A binder for this site on a eukaryotic glutaredoxin domain-containing protein faces a mixed chemical problem: it must cover exposed aromatic and aliphatic side chains while accommodating the hydroxyls and the positive and negative charges around them.

Target sequence: MPAVNPAKELVKENKAIIFSATYCPYCRKAKDVLKSTGAKFKIVEVDVEKKGNELRKGLYSLTGRTSVPAVFVHGKFIGGCNDGPGVVPLQKKGKLVPLLKEAGAL

Starting antibody Fv: VH: EVQLVQSGAEVKKPGESLKISCKGSGYTFTDYNIGWVRQMPGKGLEWMGIILPRNSEARYSPSFQGQVTISADKSISTAYLQWSSLKASDTAMYYCARLGYDGGIIAFDIWGQGTMVTVSS VL: DIQMTQSPSTLSASVGDRVTITCRASQSVYDNLAWYQQRPGKAPKLLIYKVSSLESGVPSRFSGSGSGTEFTLTISSLQPDDFATYYCQHFDLLPPTFTFGQGTKVEIK

Structure prediction before any mutation:
Amino acid sequence: MPAVNPAKELVKENKAIIFSATYCPYCRKAKDVLKSTGAKFKIVEVDVEKKGNELRKGLYSLTGRTSVPAVFVHGKFIGGCNDGPGVVPLQKKGKLVPLLKEAGAL
Amino acid sequence: EVQLVQSGAEVKKPGESLKISCKGSGYTFTDYNIGWVRQMPGKGLEWMGIILPRNSEARYSPSFQGQVTISADKSISTAYLQWSSLKASDTAMYYCARLGYDGGIIAFDIWGQGTMVTVSS
Amino acid sequence: DIQMTQSPSTLSASVGDRVTITCRASQSVYDNLAWYQQRPGKAPKLLIYKVSSLESGVPSRFSGSGSGTEFTLTISSLQPDDFATYYCQHFDLLPPTFTFGQGTKVEIK
């Protein structure tokens, strides 16, 4: 059977999802921004997952990046904390909440 | 200006304890991990460990686990590297460095000036 | 468990030369690779992160390239300030580790 991309499956299963590492301060900041919207979102802590390396490889296949945080809304990559574009600049521009509402995470 | 300023050079004897410091300024100290890097005389750079000052959680390179303690006092924006019992082989330059990121890529973007530690009889 | 091997260990060059330094990883590090410069008696300085992104204030004569296991740092026209030791470094998430190459010393010919 072809190998399953576990990151792609998690992205499909969740209206909003953040891939994170527990030691990463920018992951904490991105989670705080998402929490401040009131949205429901899945948190995946890559550094404590049994298949963390497979998740990182899967994220690279989806985004071209191995870095955390990586945030997806309605199956679309919206960046990390401050980049790609990221939840901080999206919130500043008033664009984050509409994306979450459109996805049904709000 | 973002800076990491380290404590001064140390001359110690084997068996003595030591705690060296790294003070951050010009940025929000609790937003960044601080790493410690050893450079033995004439040798390359070796990562020792990192700490997130917000919760004082440290992670160590396997080579340094149990050999040193990394700590932080976020109220004074300071990270520490300490030995309970120095060895002559601990003679080295020790750098602290801020673990920065742009686009989610992690690199040591700001470095302290280094603390020379000399351990000799 | 990832090892970073630089070549050459030392190179001699003249001002104006094009210099290329190679870094090989024992397994894929994706784009989690940085380059540092250390002038004699000074702290290291970040030059390049994410393989090819120049850190603020770094002259454009520095460039990085590569992917996976093979990476290069290029200095297009060596300047007097560029005589230094250069280190590649990777970051891994699992567990968090930062592995430096052994360094490449660039000396005046």
């Amino acid at each position: 059977m072809p190998a399953v991309n576990p990151a792609k499956e998690l992205v499909k299963e969740n209206k909003a999802i953040i891939f994170s590492a527990t030691y990463c301060p920018y992951c904490r900041k991105a989670k705080d921004v998402l929490k401040s919207t009131g949205a429901k979102f899945k948190i995946v802590e890559v550094d404590v997952e049994k298949k963390g390396n497979e998740l990182r490889k899967g994220l690279y296949s989806l985004t071209g990046r191995t870095s955390v945080p990586a945030v997806f809304v309605h199956g679309k990559f919206i960046g990390g904390c401050n980049d790609g574009p990221g939840v901080v600049p999206l919130q500043k521009k008033g664009k984050l909440v509409p994306l979450l509402k459109e996805a049904g995470a709000l | 200006e973002v800076q990491l300023v380290q404590s001064g050079a140390e001359v110690k004897k084997p068996g003595e304890s030591l705690k060296i410091s790294c003070k951050g300024s010009g940025y929000t100290f609790t937003d960044y991990n601080i790493g410690w890097v050893r450079q033995m005389p004439g040798k390359g750079l070796e990562w020792m460990g990192i700490i997130l000052p917000r919760n004082s959680e440290a992670r160590y390179s396997p080579s340094f686990q149990g050999q040193v303690t990394i700590s932080a006092d976020k109220s004074i924006s300071t990270a520490y590297l300490q030995w309970s019992s120095l060895k002559a082989s601990d003679t080295a330059m020790y750098y602290c460095a801020r673990l920065g990121y742009d686009g989610g890529i992690i690199a040591f973007d700001i470095w302290g000036q280094g603390t020379m530690v000399t351990v000799s009889s | 468990d990832i090892q970073m091997t630089q070549s050459p260990s030392t190179l001699s060059a003249s001002v104006g030369d094009r210099v290329t330094i190679t870094c090989r990883a024992s397994q894929s590090v994706y784009d989690n690779l940085a380059w540092y410069q250390q002038r004699p008696g000074k702290a290291p300085k970040l030059l390049i992160y994410k393989v090819s992104s120049l850190e603020s204030g770094v002259p454009s004569r520095f460039s990085g390239s590569g992917s996976g296991t093979e990476f290069t740092l290029t200095i297009s026209s060596l300047q007097p300030d560029d005589f230094a030791t250069y280190y590649c470094q990777h970051f891994d998430l699992l567990p968090p580790t930062f592995t430096f190459g052994q360094g490449t010393k660039v000396e005046i010919k």

All complex structures here are predictions, and effects on binding are computed from their interfaces rather than measured. Heavy- and light-chain residues carry the prefixes H: and L:, target residues carry none, and numbering is sequential along each chain. Each candidate is compared with the parent sequence, the best design up to that point.

In the starting model, CDR-L3 lies against Y23, V46 and R56, while CDR-L1 meets Y60 and T66. The heavy chain covers P25, Y26 and R28 and also reaches D47 and S67.

The first candidate, H:R54->G + L:L94->F, ranks lower than the starting design. Glycine relieves the close approach of H:R54 to the like-charged R28, but gives up the packing there too. In CDR-L3, phenylalanine keeps V46 and D47 while exchanging G52 and N53 for R56. Either loss of contact could be responsible.

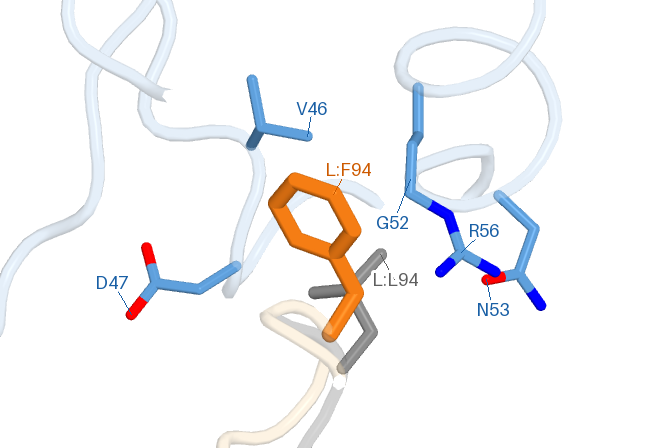
L:L94->F near V46, D47, G52, N53 and R56, with the old side chain in gray, the new one in orange and target residues in blue. The close-ups each come from a single predicted structure, whose polar contacts are dashed; the text goes by what most predictions agree on, which may be fewer bonds.

With H:L52->F + L:P96->T, computed binding goes down sharply. In the parent sequence, H:L52 of CDR-H2 rests on P25 and L:P96 of CDR-L3 on Y23. The variant cannot be placed reliably, so crowding by the phenyl ring and a poor match between threonine and Y23 remain conjectures.

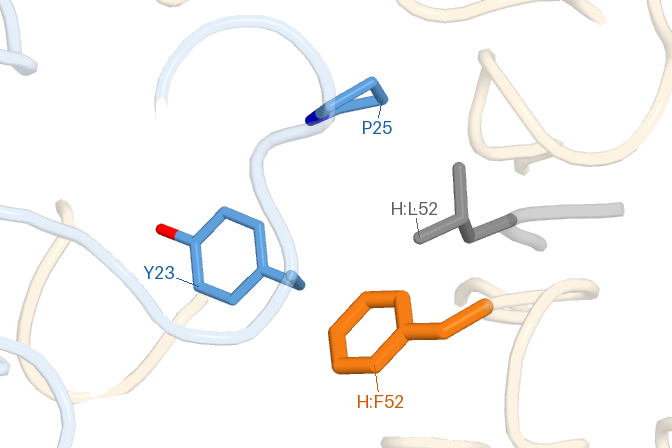
H:L52->F with target residues Y23 and P25.

The single mutation H:D31->L is computed to be unfavorable. This CDR-H1 aspartate only grazes P25 and Y26, and the leucine variant has no dependable binding geometry. Such marginal contacts do not explain the result, although a negative charge may suit the nearby basic residues.

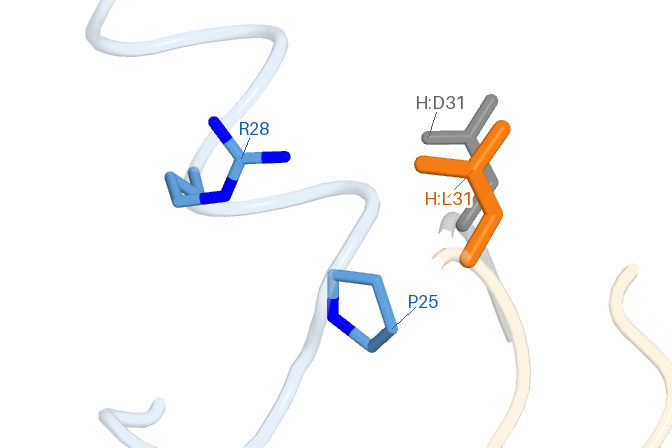
H:D31->L beside P25 and R28 of the target.

The candidate H:G103->K + L:Y30->D is much less likely to bind, by the model. The backbone of H:G103 in CDR-H3 originally hydrogen-bonds to S67, and the L:Y30 ring lies against Y60 and T66. The new arrangement is uncertain. Lysine may disturb a loop shape that glycine permits, while aspartate offers little of tyrosine's packing surface.

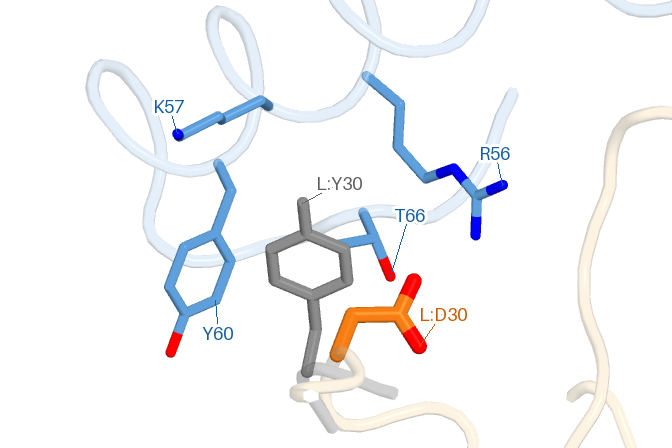
L:Y30->D, superimposed on the earlier design's pose, with target residues R56, K57, Y60 and T66.

H:L99->A + L:L93->E is expected to reduce affinity greatly. H:L99 has no persistent contact with the target, whereas L:L93 sits among Y23, R56 and V68. No trustworthy pose emerges for the variant. Burying a carboxylate there plausibly costs more than R56 can repay, though the alanine could also weaken the support of CDR-H3.

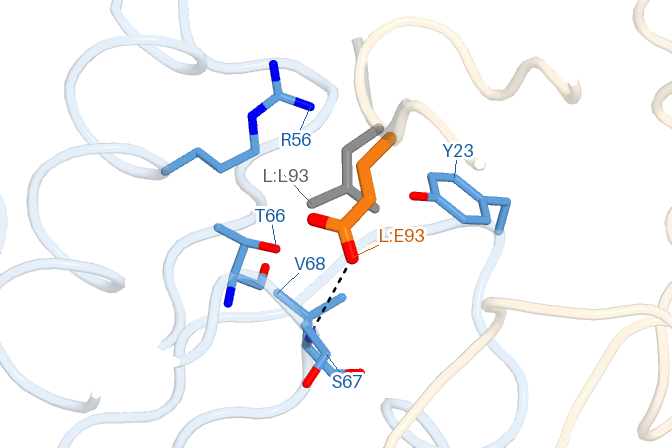
L:L93->E among target residues Y23, R56, T66, S67 and V68.

The single mutation H:R54->F is computed to be favorable and gives the new parent sequence. Phenylalanine preserves the packing against R28 without bringing a second positive charge close to it, which probably explains the gain; an aromatic face is also a good partner for a guanidinium group. Elsewhere, the backbone of H:T30 gains a hydrogen bond to R28, while the salt bridge between H:R59 and D47 is lost.

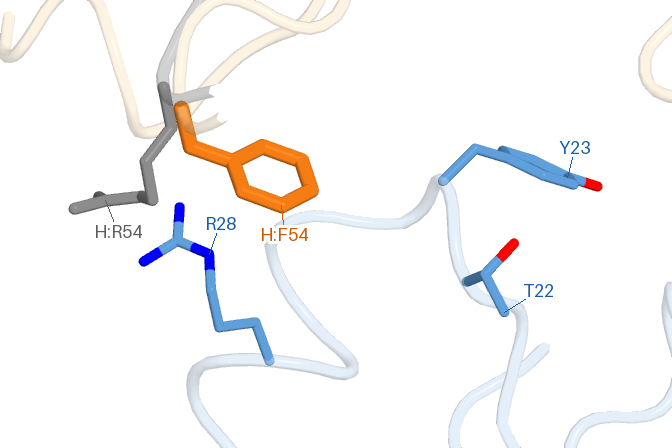
H:R54->F with target residues T22, Y23 and R28.

H:N33->W + L:L93->Y ranks far lower than this parent sequence. Both original residues make hydrogen bonds with Y23, with H:N33 also touching P25 and L:L93 fitting against Y23, R56 and V68. The variant's placement is unresolved, but one or both large rings may exceed the space available.

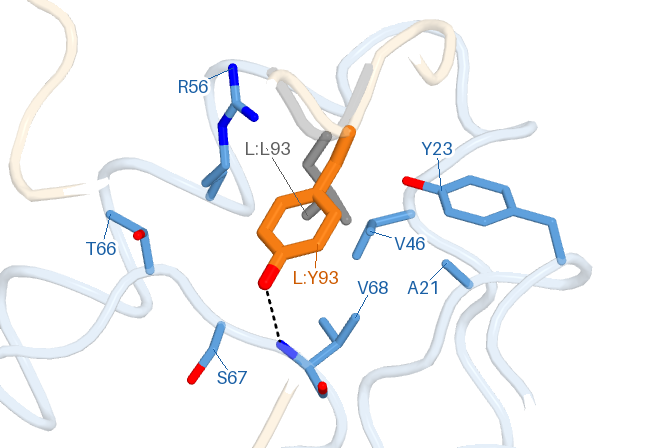
L:L93->Y amid target residues including Y23, V46, R56 and V68.

For H:F54->I + L:P96->V, computed binding goes down. Isoleucine still meets R28, valine still meets Y23, and L:L94 adds contact with R56, but the hydrogen bond from the H:T30 backbone to R28 disappears. A branched aliphatic group may be a poorer partner for arginine than a ring, although the valine could contribute as well.

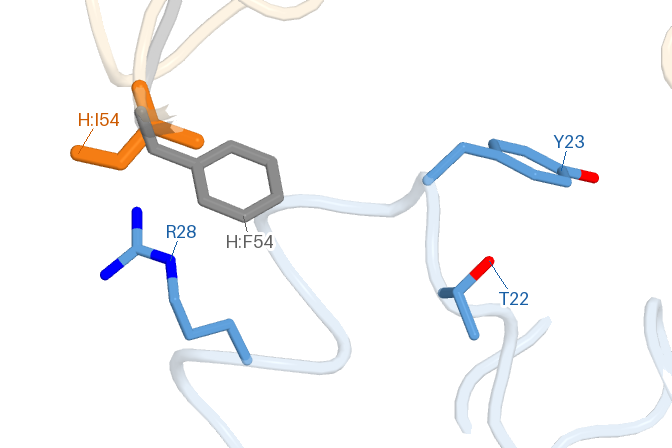
H:F54->I beside T22, Y23 and R28 of the target.

H:L52->I + H:G100->N is expected to enhance affinity, and both mutations are carried forward. Isoleucine contacts Y23, as leucine does in the parent sequence, and neither residue at H:100 engages the target steadily. The differences appear nearby: H:D31 gains packing and a salt bridge with K29, H:F54 reaches C24, and H:Y101 leaves Y26. This suggests a resettling of the heavy-chain loops that cannot be assigned to either mutation alone.

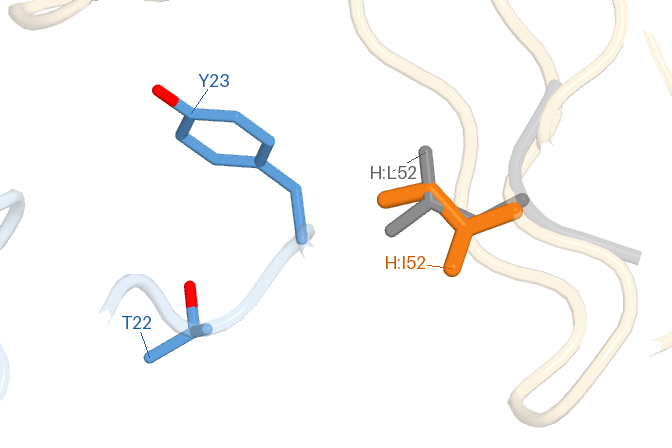
H:L52->I with target residues T22 and Y23.

The candidate H:D31->W + L:Y30->M is less likely to bind, by the model. Tryptophan stays against K29 but cannot form the salt bridges that aspartate makes with R28 and K29. Methionine retains the tyrosine's contacts with Y60 and T66 and adds R56. Lost charge pairing is the simplest inference, consistent with the earlier result for leucine at H:31.

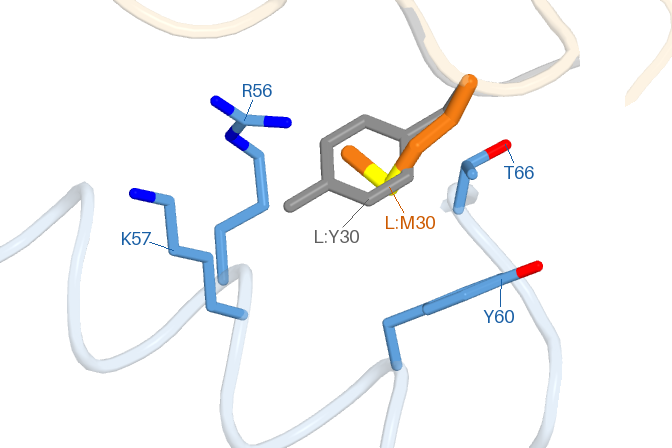
L:Y30->M near target residues R56, K57, Y60 and T66.

With H:I52->V + H:G104->A, computed binding is essentially unchanged, and the parent sequence is retained. Valine, branched like isoleucine but a carbon smaller, maintains the contact with Y23. H:104 stays peripheral, brushing S67 as glycine and D83 as alanine. Both conservative changes appear tolerated, unless their effects cancel.

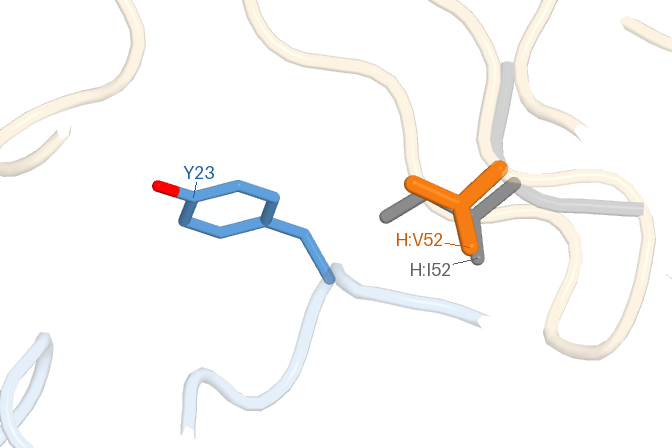
H:I52->V next to the target's Y23.

H:F54->E + H:D102->W is computed to be unfavorable. The phenylalanine spans Y23, C24, P25 and R28, whereas glutamate touches only R28 and forms no salt bridge despite its complementary charge. In CDR-H3, tryptophan keeps the packing with Y26 and N82 but forfeits the aspartate's hydrogen bond to N82. Renewed contact between H:Y101 and Y26 apparently does not offset these losses.

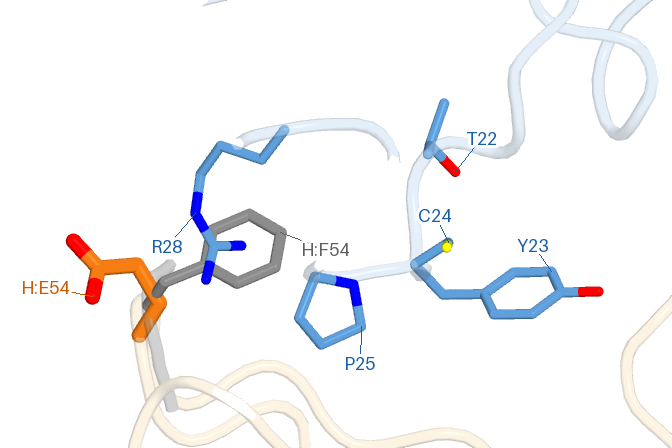
H:F54->E with target residues T22, Y23, C24, P25 and R28.

For H:I106->D + L:P96->G, computed binding goes up, and this candidate becomes the parent sequence. H:106 in CDR-H3 has no lasting target contact before or after, and glycine only skims Y23, on which the proline rests. L:L93 shifts its packing from Y23 to V46, and H:D31 loses its packing against K29. These contacts do not account for the gain; altered loop conformation is one possibility.

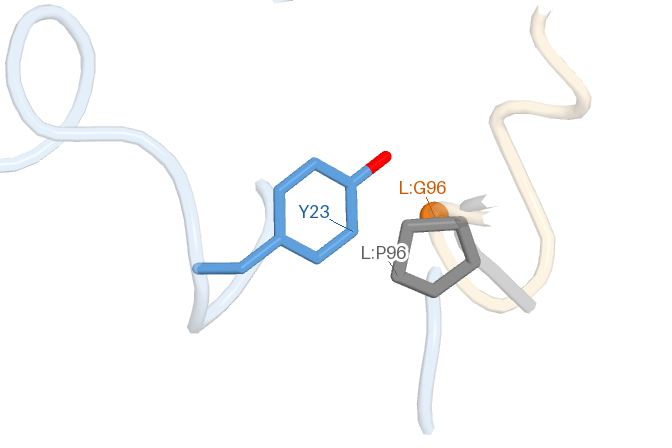
L:P96->G next to the target's Y23.

The single mutation L:L93->I ranks about level with the parent sequence and is not adopted. The backbone hydrogen bond to Y23 and the contact with R56 persist, while T66 replaces V46 and V68 as a packing partner. L:K50 also gains a hydrogen bond to S67. Taken with the glutamate and tyrosine candidates, this suggests that moderate size and nonpolar character matter more here than exact branching.

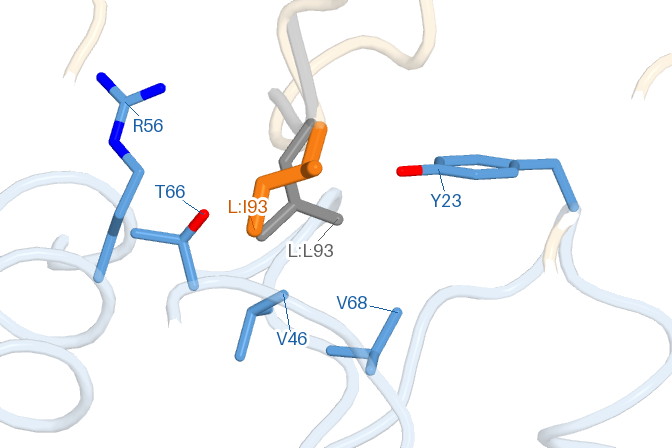
L:L93->I among target residues Y23, V46, R56, T66 and V68.

H:Y32->V + L:G96->A is expected to reduce affinity. The tyrosine lightly touches P25 and Y26, and valine keeps only the faint contact with P25. Alanine restores packing with Y23, and both H:D106 and L:K50 gain hydrogen bonds to S67. The added contacts leave the decline unexplained, though the lost aromatic bulk or glycine flexibility may matter.

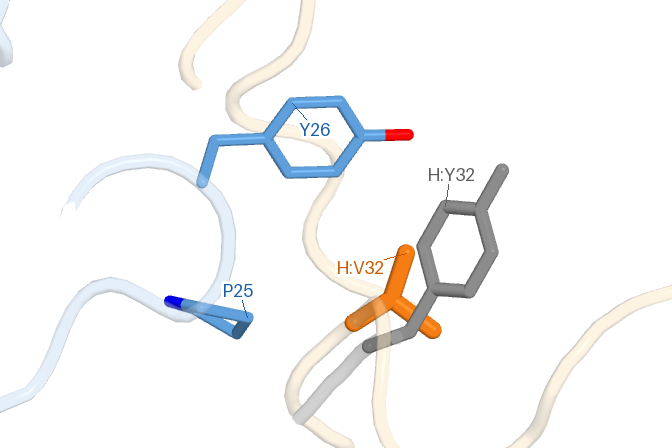
H:Y32->V with target residues P25 and Y26.

The candidate H:N55->K + L:P95->K is more likely to bind, by the model, and both mutations are kept. In CDR-H2, asparagine makes no sustained contact, whereas the longer lysine hydrogen-bonds to the backbone of T22. L:95 remains at the fringe of Y23. Hydrogen bonds also appear from L:D31 to the T66 backbone and from L:K50 to S67. The reach of H:K55 is a plausible cause, but its effect is not isolated.

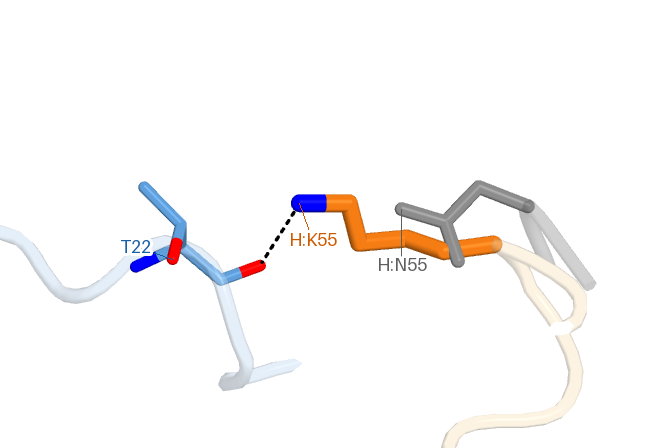
H:N55->K beside the target's T22.

This candidate is the best overall and ranks far higher than the starting design, with a confidently predicted interface. It carries H:L52->I + H:R54->F + H:N55->K + H:G100->N + H:I106->D + L:P95->K + L:P96->G.

Final sequence: VH: EVQLVQSGAEVKKPGESLKISCKGSGYTFTDYNIGWVRQMPGKGLEWMGIIIPFKSEARYSPSFQGQVTISADKSISTAYLQWSSLKASDTAMYYCARLNYDGGIDAFDIWGQGTMVTVSS VL: DIQMTQSPSTLSASVGDRVTITCRASQSVYDNLAWYQQRPGKAPKLLIYKVSSLESGVPSRFSGSGSGTEFTLTISSLQPDDFATYYCQHFDLLKGTFTFGQGTKVEIK

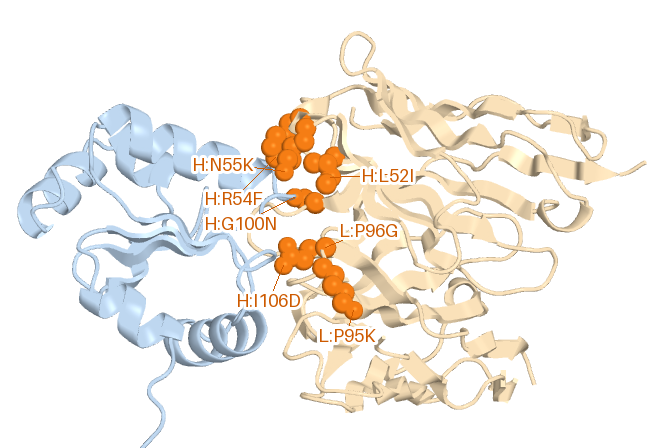
The whole final complex, with the target in pale blue, the binder in pale orange and side chains that differ from the start as orange spheres.

The predictions favor a binder that surrounds Y23 and its neighbors with nonpolar and aromatic surface from H:I52, H:F54, H:Y101 and L:F91. The clearest preference is for phenylalanine over arginine at H:54, facing R28. Medium-sized aliphatic side chains suit H:52 and also L:93 and L:94, near V46 and R56, while tyrosine at L:30 covers Y60. Around this core, the favored model pairs H:D31 with K29, L:D92 with R56 and H:R59 with D47. Hydrogen bonds link H:N33 to the Y23 backbone, H:K55 to the T22 backbone, H:Y32 to Y26, H:D102 to N82, and CDR-L1 to T66. Glycine fares best at L:96, although that position is only ever changed alongside another.

The predictions argue against replacing the acid at H:31 with a hydrophobic residue. On the less direct evidence of paired mutations, they also disfavor large rings at H:33, H:52 or L:93, carboxylates at L:30 or L:93, lysine at H:103, and removal of the aromatic ring at H:32 or H:54.